The target is a GIY-YIG nuclease family protein from a Verrucomicrobiota bacterium. Its binding site combines a largely hydrophobic patch, formed by strands and a neighbouring helix, with a border of charged side chains. All structures and binding outcomes here are computed predictions, and none is an experimental measurement.

Target sequence: MPRDYDFWIYIVTNRNHSVLYIGVTNRLSRRVWEHREGIGAGFAADYRCKKLIYYEHYRDIRDVLARESQLKKWSRAKKVALIDRFNPSWLDLGIDVLQDR

Starting design, a 64-residue minibinder: MPRLSPRERRELRRRIRRARRKGNRALRALLEQLIAAGASDAVINAFFDIMAEEGYDDPIFDDQ

Predicted starting complex, target first:
């Protein structure tokens, strides 16, 4: 019986890194695949944000929603600093995430 | 951890279905309302269990 759910907050970006899209999902690998395939509607699809550059895992919905609210209030500069600490080469993390499928 | 009674679960399911008919923003708003009202872990778990049972995959996220 599931007691623990998995939630991720993540950042995807476009080819030249001009757009940072923050998303929340309960299925990171499926969501990453959807972004890469251009599936879905909304801001990320409109701006072709396909490259996963950051993610965090949570087991409590309240924590992930609080983090989402926080990150969405941050300036671009603060988000870039966070990404630089986590993923300094700005590698496409989606390759590794999809391999765990 | 305590679980919802069958009656409580049916009531929550009705609320979820009603919110879903209004759209993903309403469904997320329901979840946020439950959290703000101090919903127990049992209520939160049931919310996501019902979502899965109804086939409402991950639509309450990323609708920004």
């Amino acid at each position: 019986m599931p007691r623990d759910y998995d939630f991720w907050i993540y950042i995807v970006t476009n080819r030249n890194h001009s757009v940072l899209y923050i998303g929340v999902t309960n299925r990171l690998s499926r969501r990453v695949w959807e972004h890469r395939e251009g599936i879905g509607a909304g801001f990320a699809a409109d701006y072709r944000c396909k490259k996963l550059i950051y993610y965090e895992h949570y087991r409590d919905i309240r924590d992930v929603l609080a983090r989402e609210s926080q990150l969405k209030k941050w300036s671009r500069a603060k988000k870039v600093a966070l990404i630089d600490r986590f993923n300094p080469s700005w590698l496409d993390l989606g390759i590794d995430v999809l391999q765990d499928r | 951890m305590p679980r919802l009674s069958p009656r409580e679960r049916r009531e929550l399911r009705r609320r979820i279905r009603r919110a879903r008919r209004k759209g993903n923003r309403a469904l997320r708003a329901l979840l946020e309302q439950l959290i703000a009202a101090g919903a127990s872990d049992a209520v939160i778990n049931a919310f996501f269990d019902i979502m899965a049972e109804e086939g409402y995959d991950d639509p309450i996220f990323d609708d920004q």

At the start, binder Phe48 and Phe61 cover the patch around target Tyr5, Phe7, Val24 and Ile61. Binder Arg28, Asp41, Asp57 and Asp58 form salt bridges with target Glu68, Arg62, Arg27 and Arg31, respectively. Each step edits the working design, meaning the best binder so far, and is compared with it. Residues belong to the binder unless identified as the target's.

## Step 1: position 48

Does Phe48→Leu improve or worsen binding to the target?

Result: It improves predicted binding, and the edit is kept. From helix 3, leucine meets the same target residues as phenylalanine: Tyr5, Phe7 and Ile61. Elsewhere, Leu31 loses contact with target Ile61. The smaller side chain may fit more comfortably, but the contacts do not explain the gain.

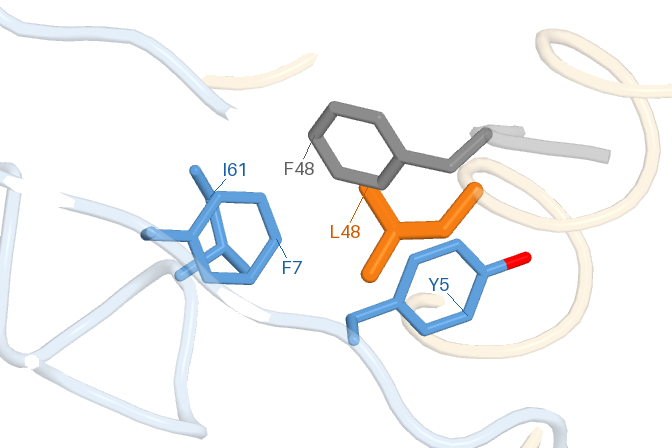
Phe48→Leu, with the old side chain gray, the new one orange, and target Tyr5, Phe7 and Ile61 blue. In every panel, a dashed line is a polar contact in that particular model; the text counts only contacts that most of the models share.

## Step 2: positions 61 and 63

Would ordering Phe61→Glu + Asp63→Leu give you a better binder?

Result: No, a worse one is predicted, so the edits are dropped. The binder shifts, losing both the packing of Phe61, in helix 4, against target Phe7, Val24 and Ile61 and the hydrogen bond from Asp63 to target Tyr21. A charge probably suits that hydrophobic patch poorly.

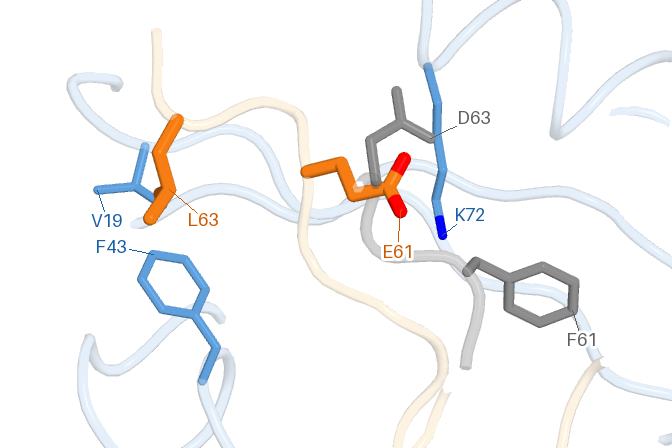
Phe61→Glu + Asp63→Leu near target Val19, Phe43 and Lys72, with the old binder overlaid on the new pose.

## Step 3: positions 1 and 32

Would Met1→Asp + Glu32→Ala outcompete the working design?

Result: Plausibly not; they are modelled as evenly matched, and neither edit is kept. Position 1 has no stable target contact either way, and Glu32, in helix 2, gives up only a graze with target Leu65.

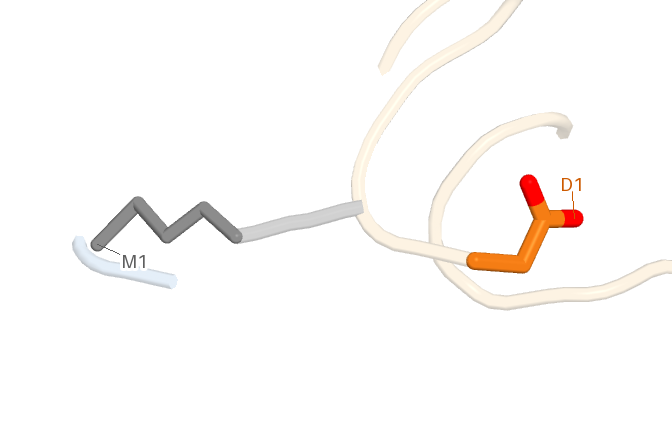
Met1→Asp, with the old binder overlaid on the new pose and no target residue close enough to draw.

## Step 4: positions 61 and 63

Does binding get worse or better with Phe61→Leu + Asp63→Tyr?

Result: Most likely neither, by prediction, so the working design stands. Leucine still covers target Phe7, Val24, Thr25 and Asn26, though not Ile61, while Tyr63 loses the hydrogen bond to target Tyr21. This suggests that a nonaromatic hydrophobic residue can serve at 61.

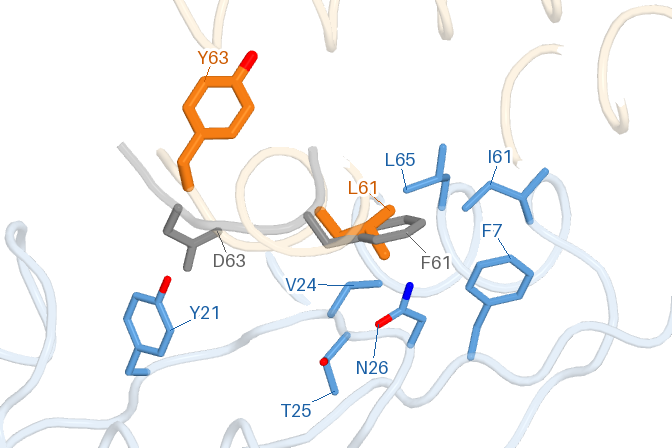
Phe61→Leu + Asp63→Tyr beside target Phe7, Tyr21, Val24 and Ile61.

## Step 5: positions 28 and 58

Should you worry that Arg28→His + Asp58→Leu might wreck binding?

Result: Yes, binding is predicted to be far worse, and the pair is discarded. Arg28, in helix 2, pairs with target Glu68 in the working design, and Asp58, in helix 4, with target Arg30 and Arg31. The variant cannot be placed reliably, perhaps because both charged anchors go at once.

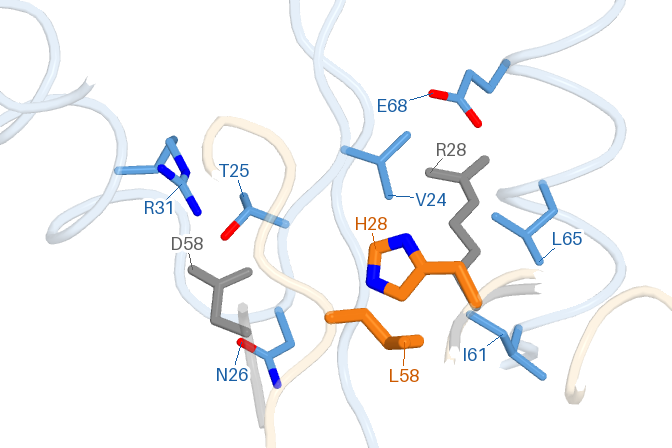
Arg28→His + Asp58→Leu laid onto the earlier pose, near target Thr25, Arg31 and Glu68.

## Step 6: positions 56 and 63

Does Tyr56→Trp + Asp63→Pro improve or worsen binding?

Result: Neither; it looks neutral in the model and is not adopted. Position 56, in helix 4, makes no lasting target contact with either ring. Proline removes the hydrogen bond to target Tyr21, which again appears dispensable.

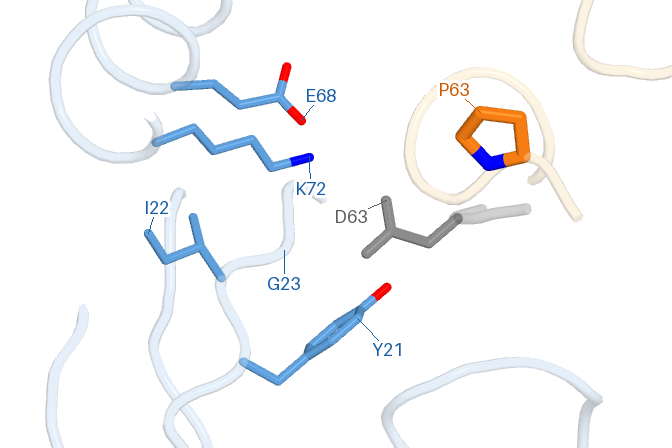
Asp63→Pro near target Tyr21, Glu68 and Lys72.

## Step 7: positions 48 and 57

Would Leu48→Met + Asp57→Gln give you a better binder than you have now?

Result: No, an equivalent one is expected, and the working design stays. In a changed pose, Met48 keeps target Phe7 but trades Tyr5 and Ile61 for Val24, Thr25 and Asn26. Position 57 goes from brushing target Asn26 to hydrogen bonding with target Arg30. The gains may offset the losses.

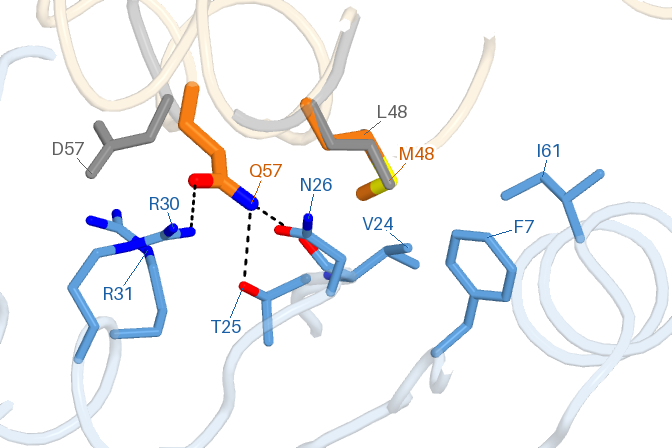
Leu48→Met + Asp57→Gln near target Phe7, Val24, Arg30 and Arg31, with the old binder overlaid on the new pose.

## Step 8: positions 48 and 58

Would Leu48→Met + Asp58→Leu outcompete the working design?

Result: No, it is predicted to lose and is set aside. The pose changes, and Leu58 only grazes target Val24, whereas aspartate bonds to target Thr25, Arg30 and Arg31. Since Met48 is tolerated in step 7, losing the carboxylate is the likelier cause.

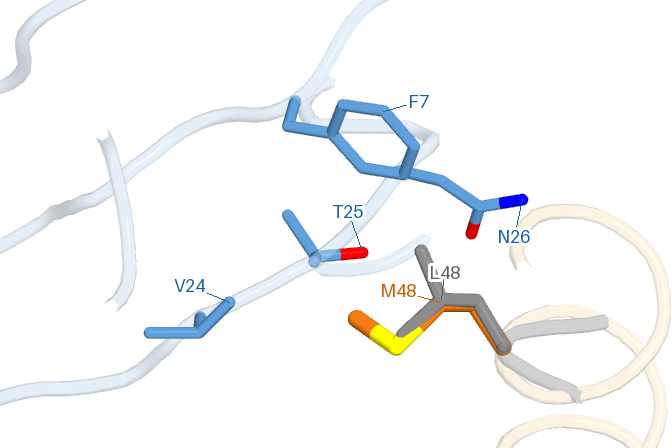
Leu48→Met near target Phe7, Val24, Thr25 and Asn26, with the old binder overlaid on the new pose.

## Step 9: positions 39 and 44

Is binding worse or better with Ala39→Tyr + Ile44→Trp?

Result: Far worse, by prediction, so neither edit stays. Ala39, in a loop, and Ile44, in helix 3, lightly touch target Arg62, and Ile44 also brushes target Ile61. No dependable pose emerges for the variant. Large rings may crowd the interface or disturb the binder's fold.

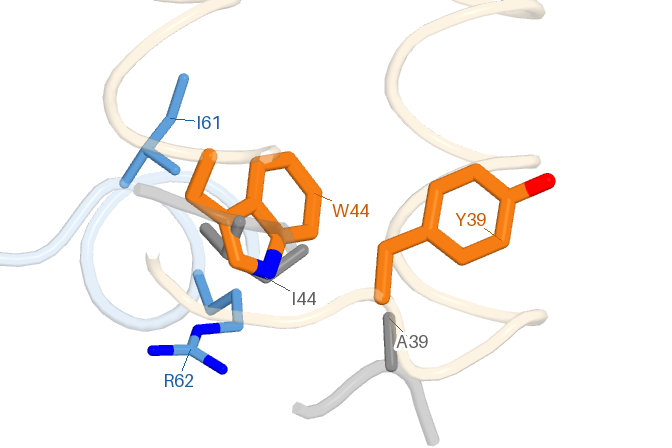
Ala39→Tyr + Ile44→Trp beside target Ile61 and Arg62.

## Step 10: position 61

Is there reason to fear that Phe61→Asp harms binding?

Result: Yes, binding is predicted to worsen, and Phe61 stays. The binder repositions, leaving aspartate off the hydrophobic patch and in faint contact with target Lys72. This lone edit supports the inference that the patch around target Phe7 and Val24 needs a nonpolar partner.

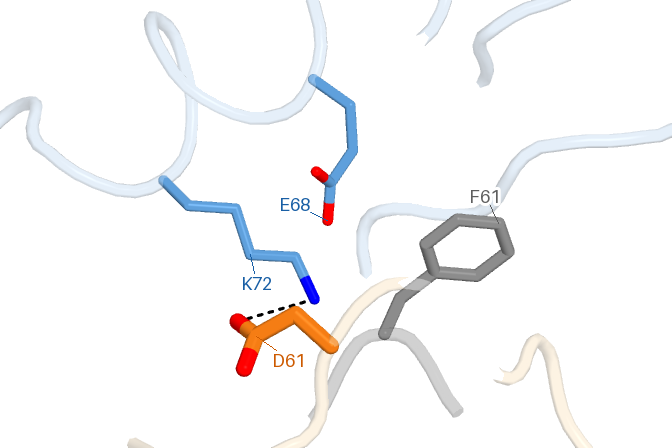
Phe61→Asp near target Glu68 and Lys72, with the old binder overlaid on the new pose.

## Step 11: positions 48 and 49

Does Leu48→Phe + Asp49→Tyr improve or worsen binding?

Result: It worsens computed binding and is dropped. Phe48 retains leucine's packing partners, but reverses the favorable edit of step 1. Next door, Tyr49 keeps the backbone hydrogen bond to target Tyr5 while losing the side-chain one, along with contact to target Arg3. Both edits may contribute.

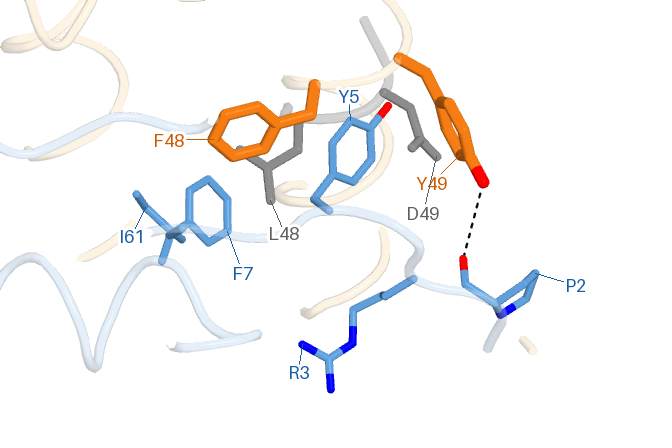
Leu48→Phe + Asp49→Tyr beside target Arg3, Tyr5, Phe7 and Ile61.

## Step 12: position 64

Would ordering Gln64→Phe get you a better binder?

Result: No, the prediction is an equivalent binder, so Gln64 remains. This terminal residue goes from skimming target Tyr21 to resting against target Arg31 and Glu34. A ring on a probably mobile tail may gain little from such charged neighbours.

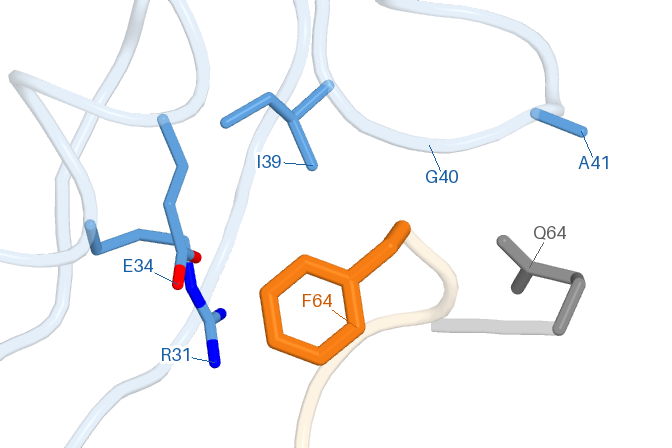
Gln64→Phe near target Arg31 and Glu34, with the old binder overlaid on the new pose.

## Step 13: positions 35 and 62

Would Ile35→Asp + Asp62→Glu beat the working design to the target?

Result: No, the model suggests it would lose, and it is not kept. In an altered pose, position 35 of helix 2 still meets target Arg62 but brings a charge against target Leu65. Loop position 62 swaps a salt bridge with target Arg31 for contact with target Lys72. Losing the hydrophobic isoleucine may matter, though neither edit is isolated.

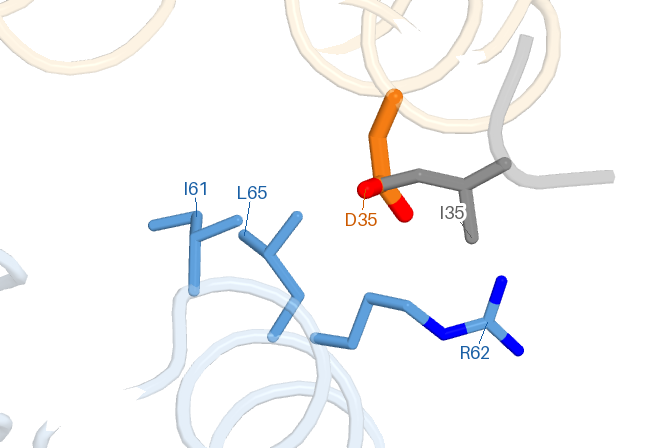
Ile35→Asp beside target Ile61, Arg62 and Leu65.

## Step 14: positions 61 and 63

Does binding get worse or better with Phe61→Tyr + Asp63→Asn?

Result: Worse, as modelled, so the working design holds. The binder moves, taking Tyr61 from the patch to target Val19, and Asn63 away from target Tyr21. Because other replacements at 63 are tolerated, tyrosine's added hydroxyl is the likelier problem.

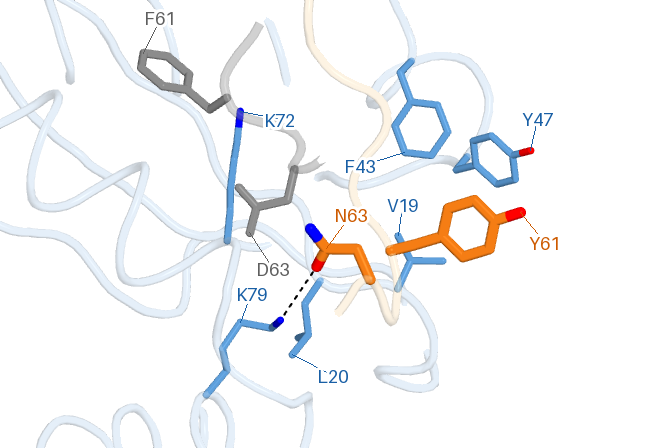
Phe61→Tyr + Asp63→Asn near target Val19, Phe43 and Lys72, with the old binder overlaid on the new pose.

## Step 15: positions 60 and 62

Should you worry about binding with Ile60→Pro + Asp62→Glu?

Result: Yes, it is expected to weaken, and both edits are dropped. Ile60 has no persistent target contact, whereas Pro60 meets target Val19, Phe43 and Tyr47 in a different pose. Position 62 loses its salt bridge to target Arg31. Proline may distort helix 4, which carries Asp58 and Phe61.

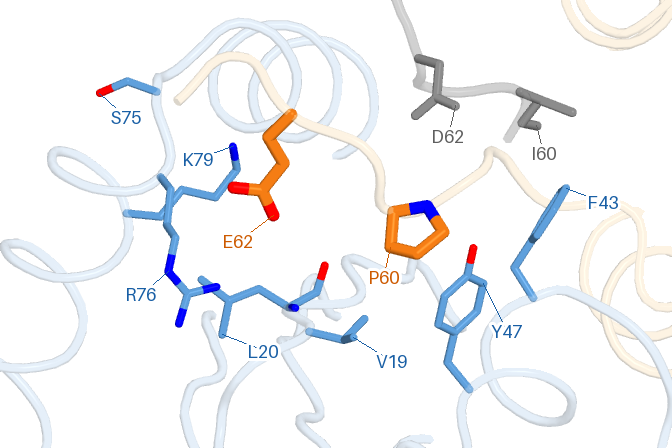
Ile60→Pro + Asp62→Glu near target Val19, Phe43, Tyr47 and Arg76, with the old binder overlaid on the new pose.

## Step 16: positions 37 and 52

Does Ala37→Asn + Ala52→Val improve or worsen binding?

Result: Neither; it is computed as neutral and is not retained. Position 37, in helix 2, stays off the interface. Position 52, in helix 3, goes from grazing target Arg3 to leaning on target Tyr5, while Asp49 loses contact with target Arg3, possibly an even trade.

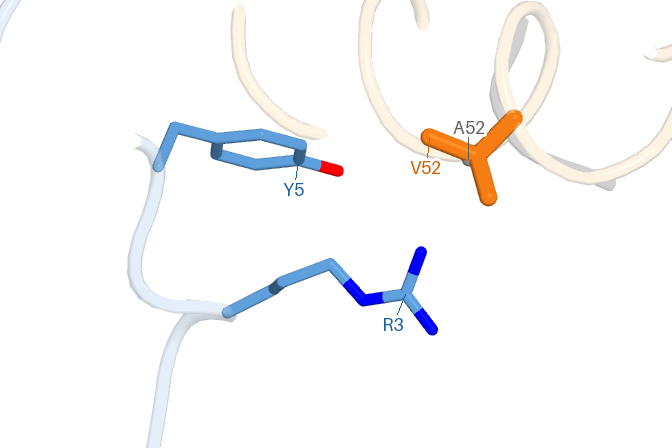
Ala52→Val beside target Arg3 and Tyr5.

## Step 17: positions 45 and 52

Would ordering Asn45→Gln + Ala52→His give you a better binder?

Result: Yes, a better one is predicted, and both helix 3 edits join the working design. Unlike asparagine, the longer Gln45 reaches target Pro2 and hydrogen bonds to the backbone of target Arg3. His52 replaces alanine's faint touch with a hydrogen bond to target Arg3 and packing against it and Tyr5. This hold on the target's N-terminal loop probably outweighs losses elsewhere, such as the contact of Phe61 with target Asn26, though neither edit can be credited alone.

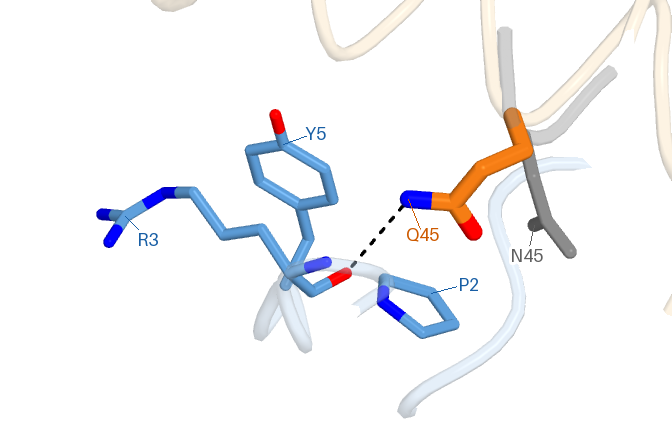
Asn45→Gln beside target Pro2, Arg3 and Tyr5.

## Step 18: position 49

Would Asp49→Met outcompete the working design?

Result: No, it is expected to lose, so Asp49 stays. Methionine only brushes target Met1 and Tyr5, giving up aspartate's hydrogen bonds to the latter. Gln45 also loses target Pro2, and Leu48 its backbone bond to target Tyr5, suggesting that aspartate steadies this whole stretch.

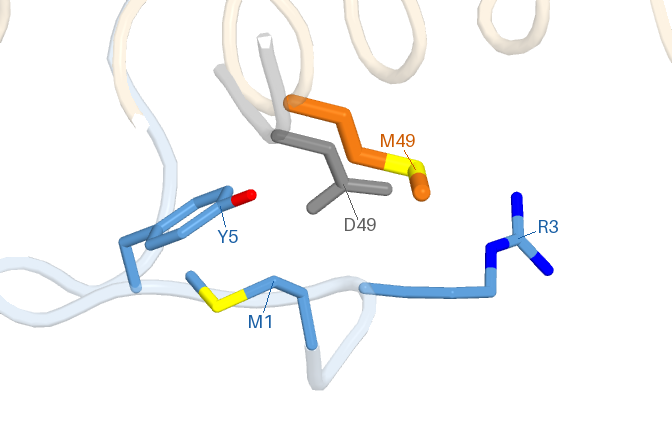
Asp49→Met beside target Met1, Arg3 and Tyr5.

## Step 19: positions 57 and 62

Should you worry that Asp57→Leu + Asp62→Glu might wreck binding?

Result: No, it is predicted to enhance binding, and both edits are kept. In helix 4, position 57 trades a backbone hydrogen bond to target Asn26 for packing against target Tyr5 and Asn26, while Leu48 regains target Ile61. Position 62 loses its salt bridge with target Arg31 and sits near the like charge of target Glu34. That looks unhelpful, so leucine's packing is the more plausible source of the gain, although it is never tested alone.

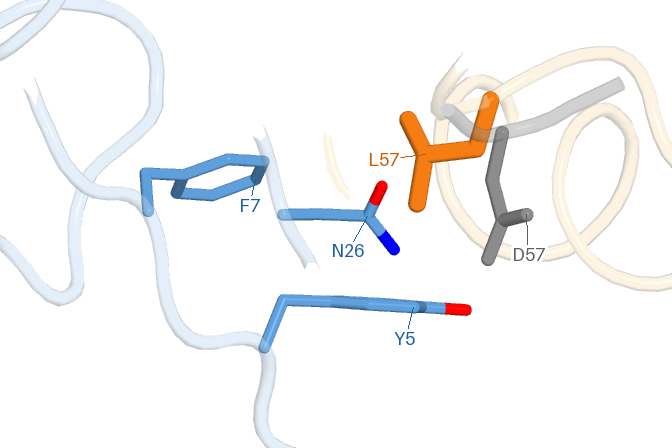
Asp57→Leu beside target Tyr5, Phe7 and Asn26.

## The best design and what the target wants

The best design carries Asn45→Gln + Phe48→Leu + Ala52→His + Asp57→Leu + Asp62→Glu. It is predicted to bind far better than the start, with a confidently modelled interface.

Final sequence: MPRLSPRERRELRRRIRRARRKGNRALRALLEQLIAAGASDAVIQAFLDIMHEEGYLDPIFEDQ

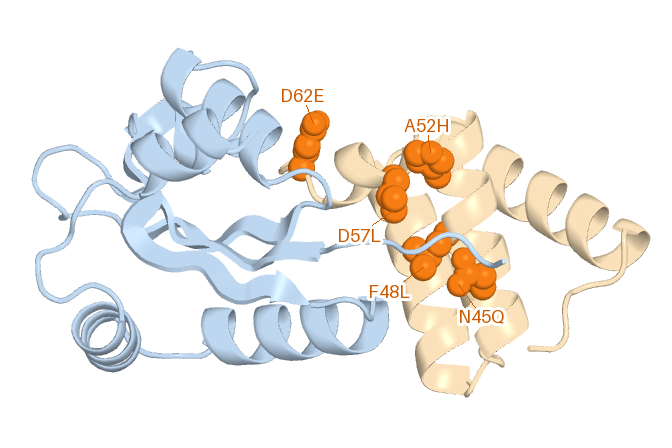
The final complex, with the target pale blue, the binder pale orange, and side chains that differ from the start as orange spheres.

The predictions favor a hydrophobic centre: leucine at 48 against target Tyr5, Phe7 and Ile61, phenylalanine or leucine at 61 against target Phe7 and Val24, and probably leucine at 57. Along the target's N-terminal loop they favor hydrogen-bonding side chains, namely Asp49 and the pair Gln45 and His52. Around the edge, the best design retains complementary charges, with Arg28, Asp41 and Asp58 facing target Glu68, Arg62 and Arg31, although none is tested alone.

The predictions disfavor charged or hydroxyl-bearing residues at 61 and removal of the carboxylates at 49 and 58. Paired edits also argue against bulky rings at 39 and 44, aspartate at 35 and proline at 60. Positions 1, 32, 37, 56, 63 and 64 appear more forgiving, but the replacements tried there bring no predicted gain.